Antibody variants against a BED-type domain from Dreissena polymorpha

The target, a BED-type domain-containing protein from Dreissena polymorpha: MKFLPVGYNTQDLEKQAKNKWRWQWLSECDSKGMKWTDWLKKIDVCGVAYCTFCGKTINYKSNGKKALKLHCEDGNHQKIANVVKTNSVSSILAI

The starting antibody Fv, with heavy (H:) and light (L:) chains each numbered sequentially: VH: EVQLVESGGGLVQPGGSLRLSCAASGFDFETYPMSWVRQAPGKGLEWVSVIFSGNNPEYADSVKGRFTISRHNSKNTLYLQMNSLRAEDTAVYYCARLGLSTNVWGQGTTVTVSS VL: DIVMTQSPSFLSASVGDRVTITCRASQGVLSHRLAWYQQKPGKAPKLLIYAGYLLASGVPSRFSGSGSGTEFTLTISSLQPEDFATYYCQQYYDWFRTTFGQGTKLEIK

Structure prediction before any mutation:
């Protein structure tokens, strides 16, 4: 499975990771109030997550949560995040 | 500079096999999903397959069971093994790094399936 | 699979014209998963618009994207000679799978 379901037991997968995955990270918000769960997925690779907005992996082995925080505040990520927010406000017009 | 270069196209008979390669450079290859997209002569673009960094492949229904996508991350190389080829598989095959914010395409390699 | 249908399939226009190309999806598509491409003969597709509205690097501001739900539009505000090409829309509907529109060929009048 490429994406792991929320609450999946990652102990064996993350056994060798210096910084271990924490499901509580999905409850974080970026500086503009977007929840990390809107773009962040855990994959079946030790120390690696996936950004569904940018279409790329994020390696958090060395810096843990900080790597994810730096990624979501990146300009390209924030451009996509803003489109998603705008569409959420406009969802009444979309079916 | 980010580059994708396909090779291995050619002329093959129906029922035959062919293996395409794609050499990647200028980016961290193993962190990206990699795709094959084809274009039949005079026709539009058709997604064929994608493979993620954990070797988790997905296929279009038209090629499932006949084509196998694979990757060798330390060699920065993507592959497409094509078996049981049919005339409708005739196309230019593109290697692509597809994403929402950045896309990179190779030049394409031509596969012709003809008697 | 989501079917993407472009209209028109063929368009003839003059330099300086305002051009619109429409892409309709068989079911709702999130705008941030929609892209537009330009392709010239013998070349790979080139990304123009990503996330429905955002210009790709190096793309002139005369290109713009709009729409939501099942209908999306690419607009060229003032057609230039280098804009004669085939245009495709693309969507991701499962992060794994993608589909393209059948294309719109834009030719010089």
């Amino acid at each position: 499975m490429k994406f792991l379901p929320v609450g999946y037991n990652t102990q064996d997968l993350e056994k060798q990771a210096k910084n271990k995955w924490r499901w509580q990270w999905l409850s974080e918000c970026d500086s503009k109030g977007m929840k990390w769960t809107d773009w962040l997925k855990k994959i079946d690779v030790c120390g690696v997550a996936y950004c569904t907005f940018c279409g790329k992996t994020i390696n958090y082995k060395s810096n843990g949560k900080k790597a994810l925080k730096l990624h979501c505040e990146d300009g390209n990520h924030q451009k996509i995040a803003n489109v998603v927010k705008t569409n959420s406000v406009s969802s009444i017009l979309a079916i | 500079e980010v580059q994708l270069v396909e090779s291995g196209g050619g002329l093959v008979q129906p029922g035959g096999s062919l293996r395409l390669s794609c050499a990647a450079s200028g980016f961290d290859f193993e962190t990206y999903p990699m795709s094959w997209v084809r274009q039949a002569p005079g026709k539009g673009l058709e997604w064929v397959s994608v493979i993620f960094s954990g070797n988790n492949p997905e296929y279009a229904d038209s090629v499932k069971g006949r084509f196998t996508i694979s990757r060798h991350n330390s060699k920065n190389t993507l592959y497409l093994q094509m078996n049981s080829l049919r005339a409708e598989d005739t196309a230019v095959y593109y290697c692509a790094r597809l994403g929402l914010s950045t896309n990179v395409w190779g030049q394409g390699t031509t596969v012709t399936v003809s008697s | 699979d989501i079917v993407m249908t472009q209209s028109p399939s063929f368009l003839s226009a003059s330099v300086g014209d305002r051009v619109t190309i429409t892409c309709r999806a068989s079911q709702g598509v999130l705008s941030h998963r929609l892209a537009w491409y330009q392709q010239k003969p013998g070349k790979a597709p080139k990304l123009l618009i990503y996330a429905g509205y955002l210009l790709a690097s190096g793309v002139p501001s005369r290109f713009s994207g709009s729409g939501s739900g099942t209908e999306f539009t690419l607009t060229i505000s003032s057609l230039q000679p280098e804009d004669f090409a085939t245009y495709y829309c693309q969507q991701y509907y499962d992060w794994f799978r993608t589909t393209f529109g059948q294309g719109t060929k834009l030719e010089i009048k």

All structures and binding effects described here are inferred by computation, not observed in experiments.

The first mutant is L:Tyr50Ser/L:Trp95Leu. L:Tyr50, in the framework, grazes the target's Lys79 and Ile80, while L:Trp95 in CDR-L3 rests on target Phe3 and Thr52. The mutant scores below the starting design, which remains the incumbent. It cannot be placed reliably on the target. Losing aromatic surface may be the cause, but neither change can be blamed alone.

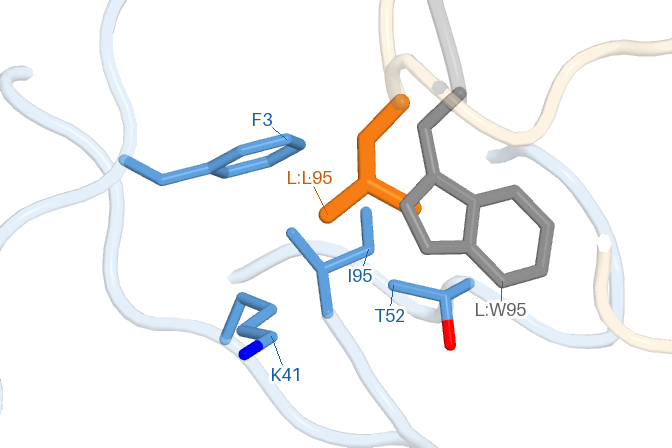
L:Trp95Leu near target Phe3, Lys41, Thr52 and Ile95, with the old side chain gray, the new one orange and target residues blue. The close-ups each come from a single predicted structure, whose polar contacts are dashed; the description keeps to bonds found in a majority of the models.

H:Ser101Arg replaces a small CDR-H3 residue that lightly touches target Ile80. Predicted affinity decreases, and the change is dropped. The binding geometry becomes uncertain, perhaps because a long, charged side chain is hard to accommodate beside a hydrophobic isoleucine.

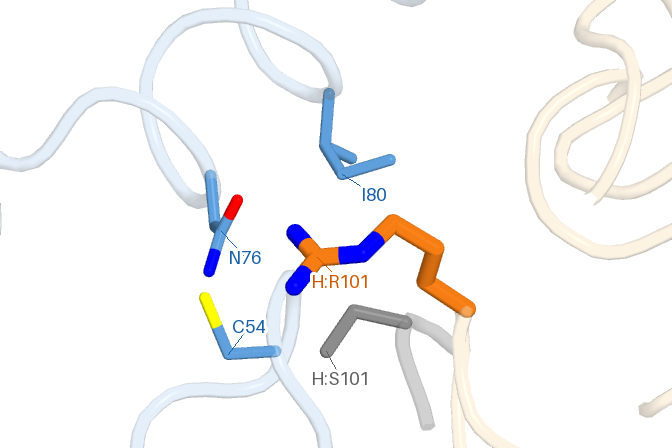
H:Ser101Arg with target Cys54, Asn76 and Ile80.

In H:Phe52Leu/L:Ala56Glu, the CDR-H2 phenylalanine skims target Tyr50, and the CDR-L2 alanine has no lasting contact. This mutant is a better predicted binder and becomes the incumbent. H:Leu52 brushes target Met1 and Tyr50, L:Glu56 stays off the target, and L:Phe96 gains packing against target Tyr50. The smaller leucine may let its neighbors settle closer, though the glutamate could also contribute.

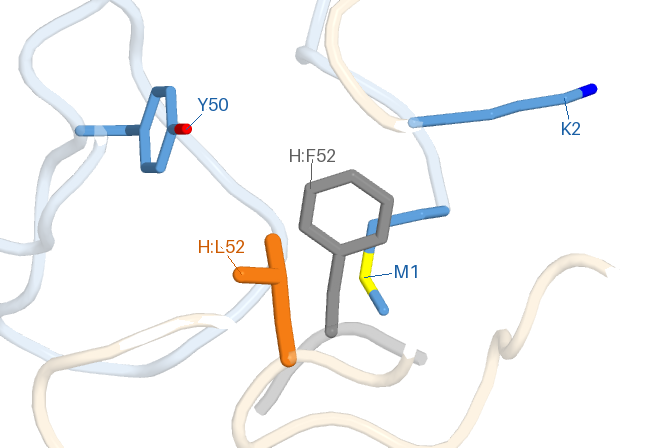
H:Phe52Leu with target Met1, Lys2 and Tyr50.

L:Trp95Ser/L:Phe96Gly removes both CDR-L3 aromatics. The tryptophan lies against target Phe3 and Thr52, the phenylalanine against target Phe3 and Tyr50. The pair is predicted to be harmless but no improvement, so the incumbent stays. L:Ser95 only grazes target Met1 and L:Gly96 loses contact, yet L:Asp94 now meets target Phe3 and Thr52. The loop seems able to compensate, showing that a residue can make close contacts without being essential.

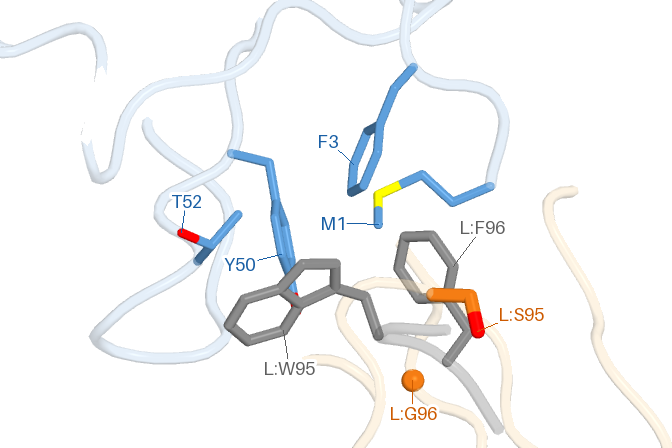
L:Trp95Ser/L:Phe96Gly with target Met1, Phe3, Tyr50 and Thr52.

L:Leu54Asn alters a CDR-L2 residue nestled against Lys79 and Val83 on a target helix. The calculation disfavors it, and the leucine is kept. No dependable binding arrangement emerges. Asparagine is close to leucine in size but polar, so the site probably needs a nonpolar partner for the valine and the hydrocarbon stem of the lysine.

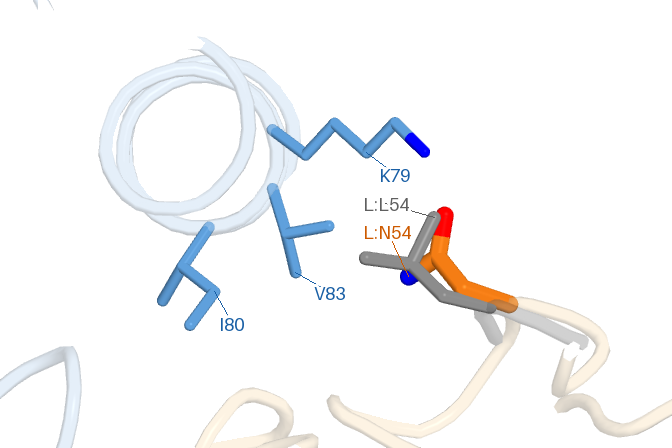
L:Leu54Asn, laid onto the earlier design's pose, with target Lys79, Ile80 and Val83.

Next comes H:Pro33Asn/H:Leu100Glu. The CDR-H1 proline lightly touches target Tyr50, Gly55 and Lys56, and the CDR-H3 leucine sits against target Phe53. The mutant scores far below the incumbent and is set aside. Its position on the target is unresolved. Burying a carboxylate against a phenyl ring is likely costly, and losing the proline may add to the damage.

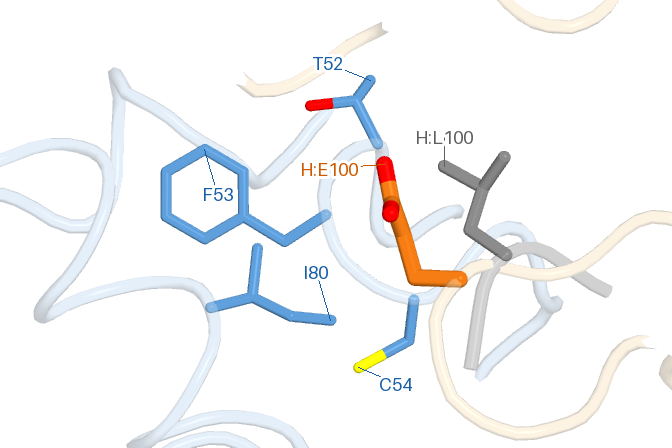
H:Leu100Glu with target Thr52, Phe53, Cys54 and Ile80.

L:Tyr53Arg swaps a CDR-L2 ring that leans on target Val83 and Asn87. Predicted affinity is about the same, and the incumbent stands. The arginine still covers Val83 and reaches target Thr86 in place of Asn87. Its hydrocarbon stem apparently substitutes for the ring, suggesting a tolerant position.

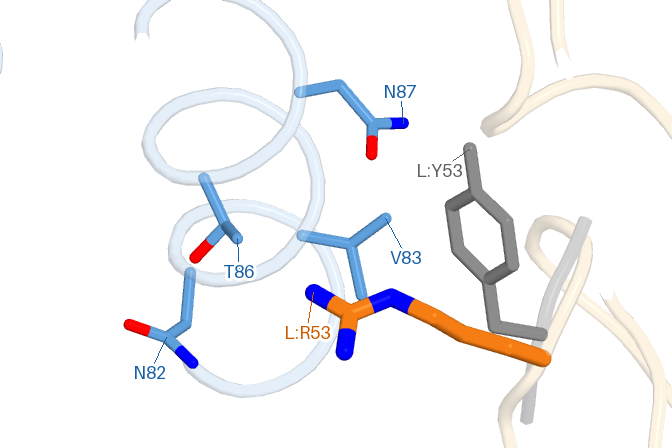
L:Tyr53Arg with target Asn82, Val83, Thr86 and Asn87.

L:His32Tyr/L:Tyr53Val changes that same tyrosine along with a CDR-L1 histidine set against target Phe53, Ile80 and Val84. The calculation favors the pair, which is carried forward. L:Tyr32 lies against target Phe53 and Val84, and L:Val53 keeps the contact with Val83. A larger ring may suit this hydrophobic patch better than histidine, while valine suffices on the helix, but their contributions cannot be separated.

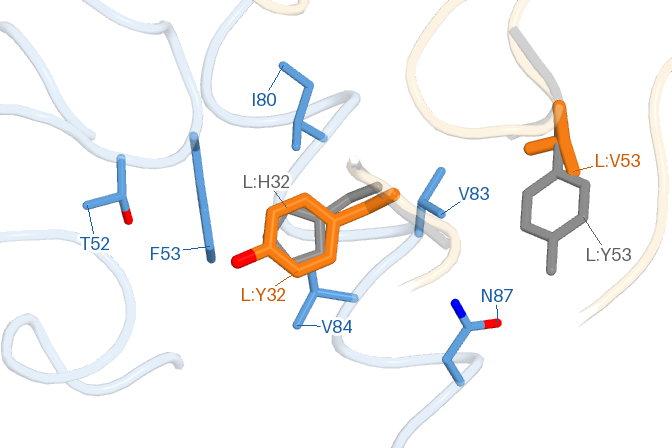
L:His32Tyr/L:Tyr53Val with target Phe53, Ile80, Val83, Val84 and Asn87.

H:Thr31Asp/H:Pro33Met falls in CDR-H1. The threonine hydrogen-bonds to target Thr57, including a link between the two backbones, and the proline rests on target Tyr50 and Gly55. The result is a poorer predicted binder and is not kept. H:Asp31 retains hydrogen bonding to Thr57 but loses the backbone-to-backbone link, while H:Met33 only skims the proline's partners. The loop may sit less snugly against the target strand.

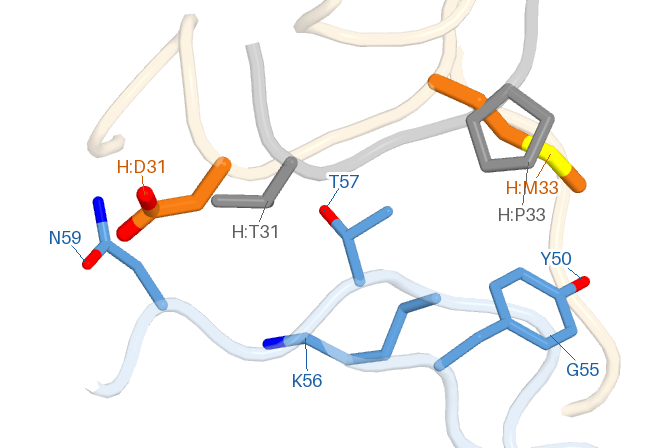
H:Thr31Asp/H:Pro33Met with target Tyr50, Gly55, Lys56 and Thr57.

H:Gly54Tyr/H:Asn56Phe puts two rings into CDR-H2, where the glycine grazes target Val45 and the asparagine contacts target Met1. Predicted affinity increases, making this the incumbent. H:Tyr54 spreads over target Val45, Val48 and Thr57, and H:Phe56 also meets Val45. Between them, H:Ser53 gains packing and a hydrogen bond with target Thr57. The rings plausibly bury nonpolar surface that glycine and asparagine left exposed, though neither is tested alone.

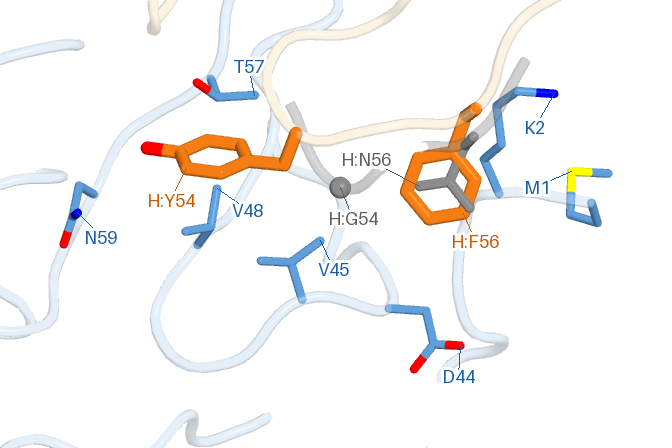
H:Gly54Tyr/H:Asn56Phe with target Met1, Val45, Val48 and Thr57.

H:Glu30Asp/H:Phe56Pro shortens a CDR-H1 side chain that brushes target Thr57 and replaces the phenylalanine on target Val45. It scores below the incumbent, which is retained. H:Asp30 touches Thr57 as lightly as before, but H:Pro56 loses the target. H:Ser53 lets go of Thr57, H:Asn55 picks up target Met1, and L:Trp95 replaces L:Phe96 on target Tyr50. The proline is the likelier cause, since it removes a ring and constrains the loop backbone.

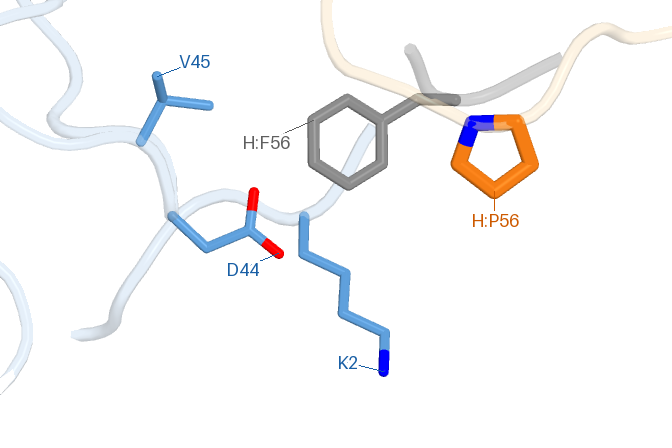
H:Phe56Pro with target Lys2, Asp44 and Val45.

H:Thr31Ala/L:Leu54Ser trims the threonine bonded to target Thr57 and the leucine against target Lys79 and Val83. This combination is predicted to be harmful and is discarded. H:Ala31 keeps the backbone-to-backbone bond and contacts target Lys56, whereas L:Ser54 just grazes Val83. The antibody shifts, breaking hydrogen bonds from H:Ser53 to target Thr57 and from L:Ser31 to target Asn87. As with asparagine, a polar residue at L:54 seems a poor fit, although the alanine may share responsibility.

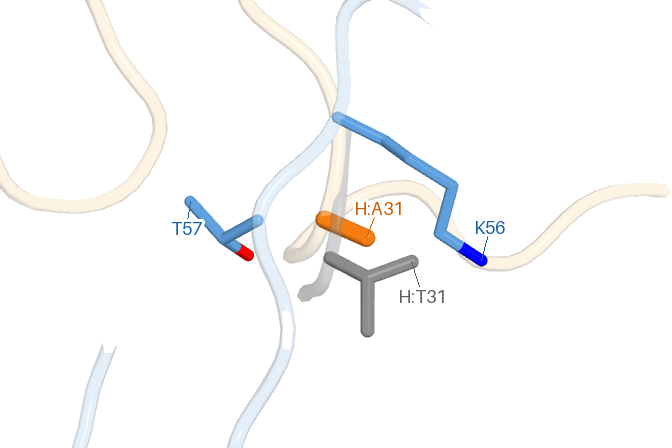
H:Thr31Ala with target Lys56 and Thr57.

In L:Tyr32Phe/L:Tyr50Thr, the first tyrosine sits among target Phe53, Ile80 and Val84, and the second lightly touches target Lys79. Predicted affinity decreases sharply, so both tyrosines stay. L:Phe32 holds Phe53 and Val84 but not Ile80, and L:Thr50 is out of contact. Farther away, H:Ser53 loses target Thr57 and H:Phe56 loses target Val45. The missing hydroxyl at L:32 may matter, or the framework ring may support the surrounding loops.

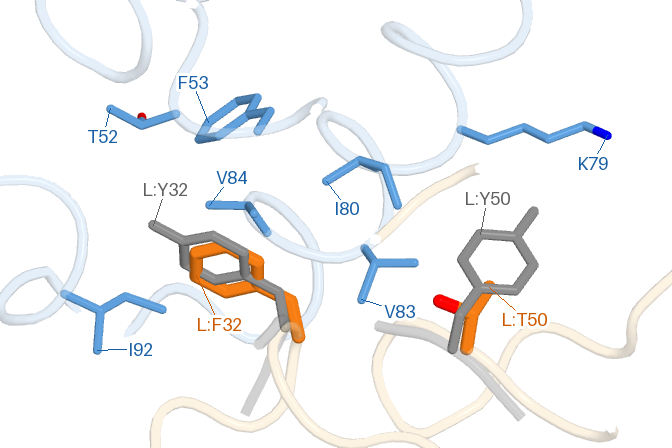
L:Tyr32Phe/L:Tyr50Thr with target Phe53, Lys79, Ile80 and Val84.

L:Tyr50Pro/L:Ala51Glu changes the framework tyrosine near target Lys79 and the adjacent CDR-L2 alanine, which skims target Ile80 and Val83. The calculation strongly disfavors this mutant, and the incumbent is unchanged. It finds no convincing placement on the target. Proline could distort the base of the loop, and glutamate brings charge to a hydrophobic face. Each replacement of L:Tyr50 has fared poorly, but always alongside another change.

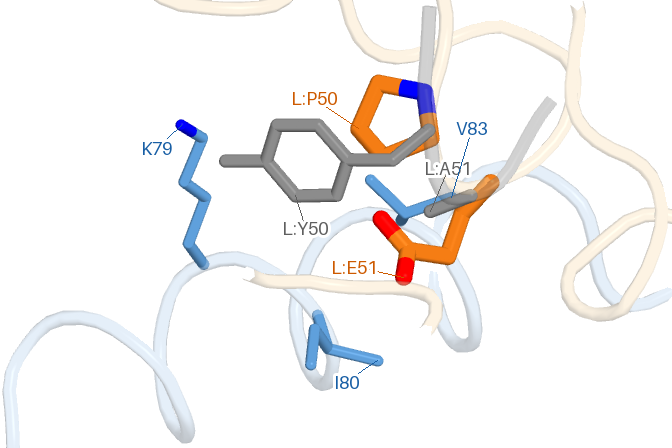
L:Tyr50Pro/L:Ala51Glu with target Lys79, Ile80 and Val83.

H:Leu52Trp enlarges a CDR-H2 residue that has no persistent target contact in the incumbent. The mutant is a poorer predicted binder, so leucine remains. The tryptophan does press against target Met1 and Tyr50, but H:Ser53 loses target Thr57 and L:Phe96 loses target Phe3. Its bulk probably displaces its neighbors, consistent with the earlier gain when leucine replaced phenylalanine.

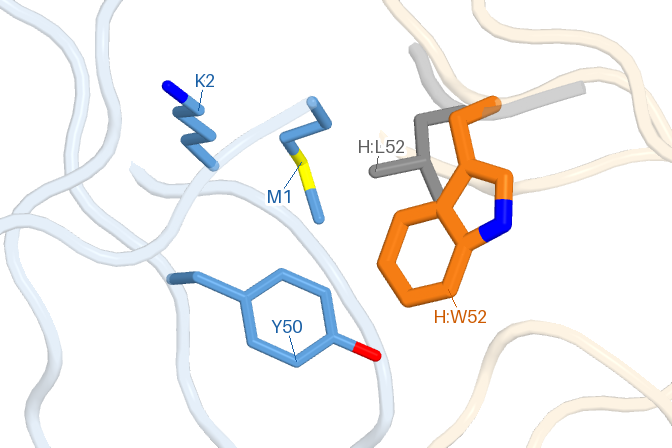
H:Leu52Trp with target Met1, Lys2 and Tyr50.

H:Asn55Arg changes another CDR-H2 residue that stays clear of the target. It is predicted to be helpful and becomes the incumbent. The arginine makes no lasting contact either. H:Leu52 now lies against target Tyr50 and Thr57, while H:Ser53 and H:Tyr54 release Thr57. The loop may be adjusting its shape, but the contacts do not clearly explain the gain. Evidently the H:Ser53 hydrogen bond is not required.

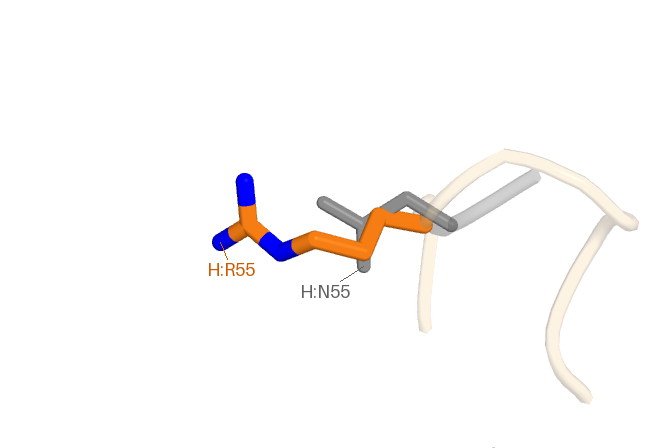
H:Asn55Arg, with no target residue close enough to be drawn.

H:Pro33Met is now made alone, replacing the proline that rests on target Tyr50. It scores far below the incumbent and is rejected. The methionine contacts target Gly55 instead, and H:Ser101 gains packing against target Ile80, without making up the loss. Proline's compact, rigid ring probably both fits Tyr50 and holds CDR-H1 in shape, which agrees with the earlier mutants carrying asparagine or methionine here.

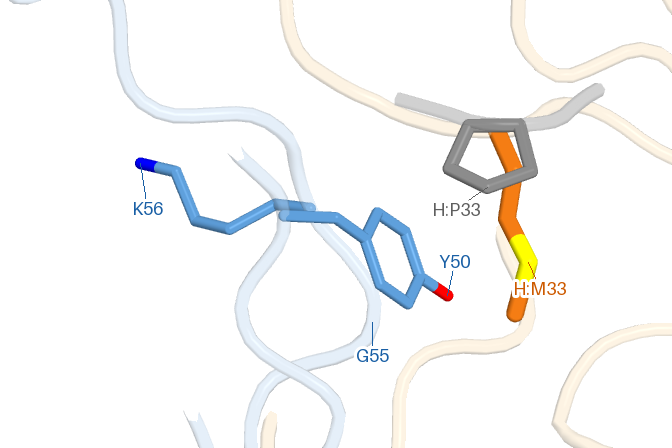
H:Pro33Met with target Tyr50, Gly55 and Lys56.

H:Thr31Asp/H:Gly99Asp replaces the threonine hydrogen-bonded to target Thr57 and a CDR-H3 glycine that grazes target Cys54. Predicted affinity decreases greatly, and the incumbent is kept. H:Asp31 preserves the hydrogen bonding, and H:Asp99 brushes target Cys54 and Gly55. H:Leu100 gains a backbone bond with Cys54 and H:Pro33 gains contact with Gly55, while H:Leu52 loses target Thr57. These contacts do not explain so large a drop. One possibility is the cost of stripping water from a carboxylate that has no charged partner.

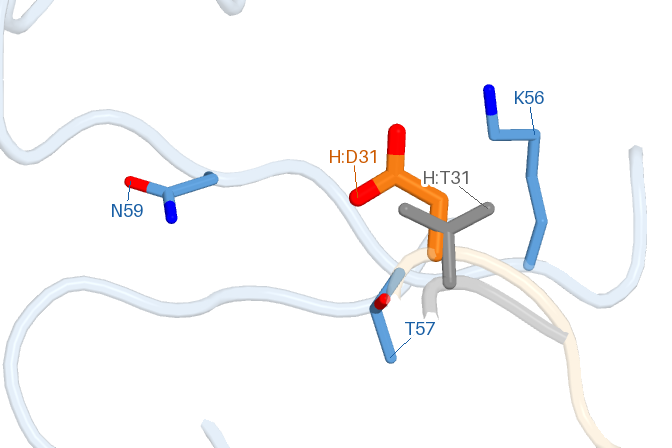
H:Thr31Asp with target Lys56, Thr57 and Asn59.

The best design overall is the incumbent established by H:Asn55Arg. It carries H:Phe52Leu/H:Gly54Tyr/H:Asn55Arg/H:Asn56Phe/L:His32Tyr/L:Tyr53Val/L:Ala56Glu and is a far better predicted binder than the start, with a confidently modelled interface.

Its sequence is: VH: EVQLVESGGGLVQPGGSLRLSCAASGFDFETYPMSWVRQAPGKGLEWVSVILSYRFPEYADSVKGRFTISRHNSKNTLYLQMNSLRAEDTAVYYCARLGLSTNVWGQGTTVTVSS VL: DIVMTQSPSFLSASVGDRVTITCRASQGVLSYRLAWYQQKPGKAPKLLIYAGVLLESGVPSRFSGSGSGTEFTLTISSLQPEDFATYYCQQYYDWFRTTFGQGTKLEIK

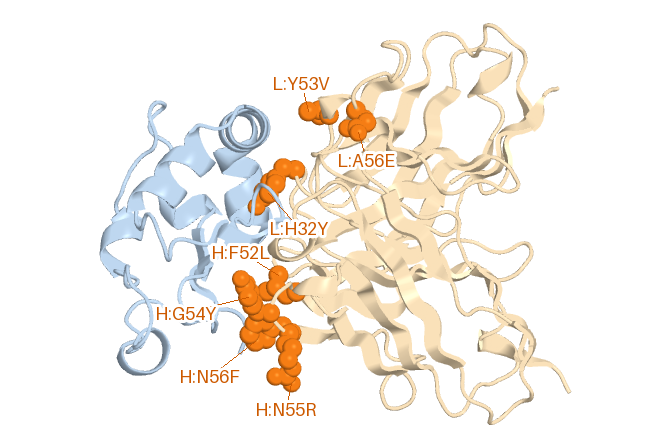
The whole final complex, with the target pale blue, the binder pale orange and side chains that differ from the start as orange spheres.

The predictions favor a binder that covers the hydrophobic patch formed by target Phe53 and the helix bearing Ile80, Val83 and Val84. Here that means tyrosine at L:32, leucine at H:100 and, most clearly, a nonpolar residue such as leucine at L:54. L:Ser31 adds a hydrogen bond to target Asn87. L:53 accepts varied side chains that can cover Val83, and L:Tyr50 appears worth keeping despite its light contact.

Along the target's strands, the predictions favor H:Thr31 hydrogen-bonded to Thr57, H:Tyr32 against Lys56, and both proline at H:33 and a medium-sized leucine at H:52 against Tyr50. Aromatics at H:54 and H:56 are favored as a pair, with arginine between them. In the final model H:Phe56 lies against target Lys2, Asp44 and Val45, and H:Glu58 forms a salt bridge with Lys2. The CDR-L3 aromatics meet target Lys2 and Phe3 but appear replaceable.

The calculations argue against polar residues at L:54, tryptophan at H:52, arginine at H:101 and replacing H:Pro33. More tentatively, because these changes came in pairs, they disfavor acidic residues at H:31, H:99, H:100 and L:51, and proline at H:56 or L:50. Added contacts are favored only when the surrounding loops can keep a good fit.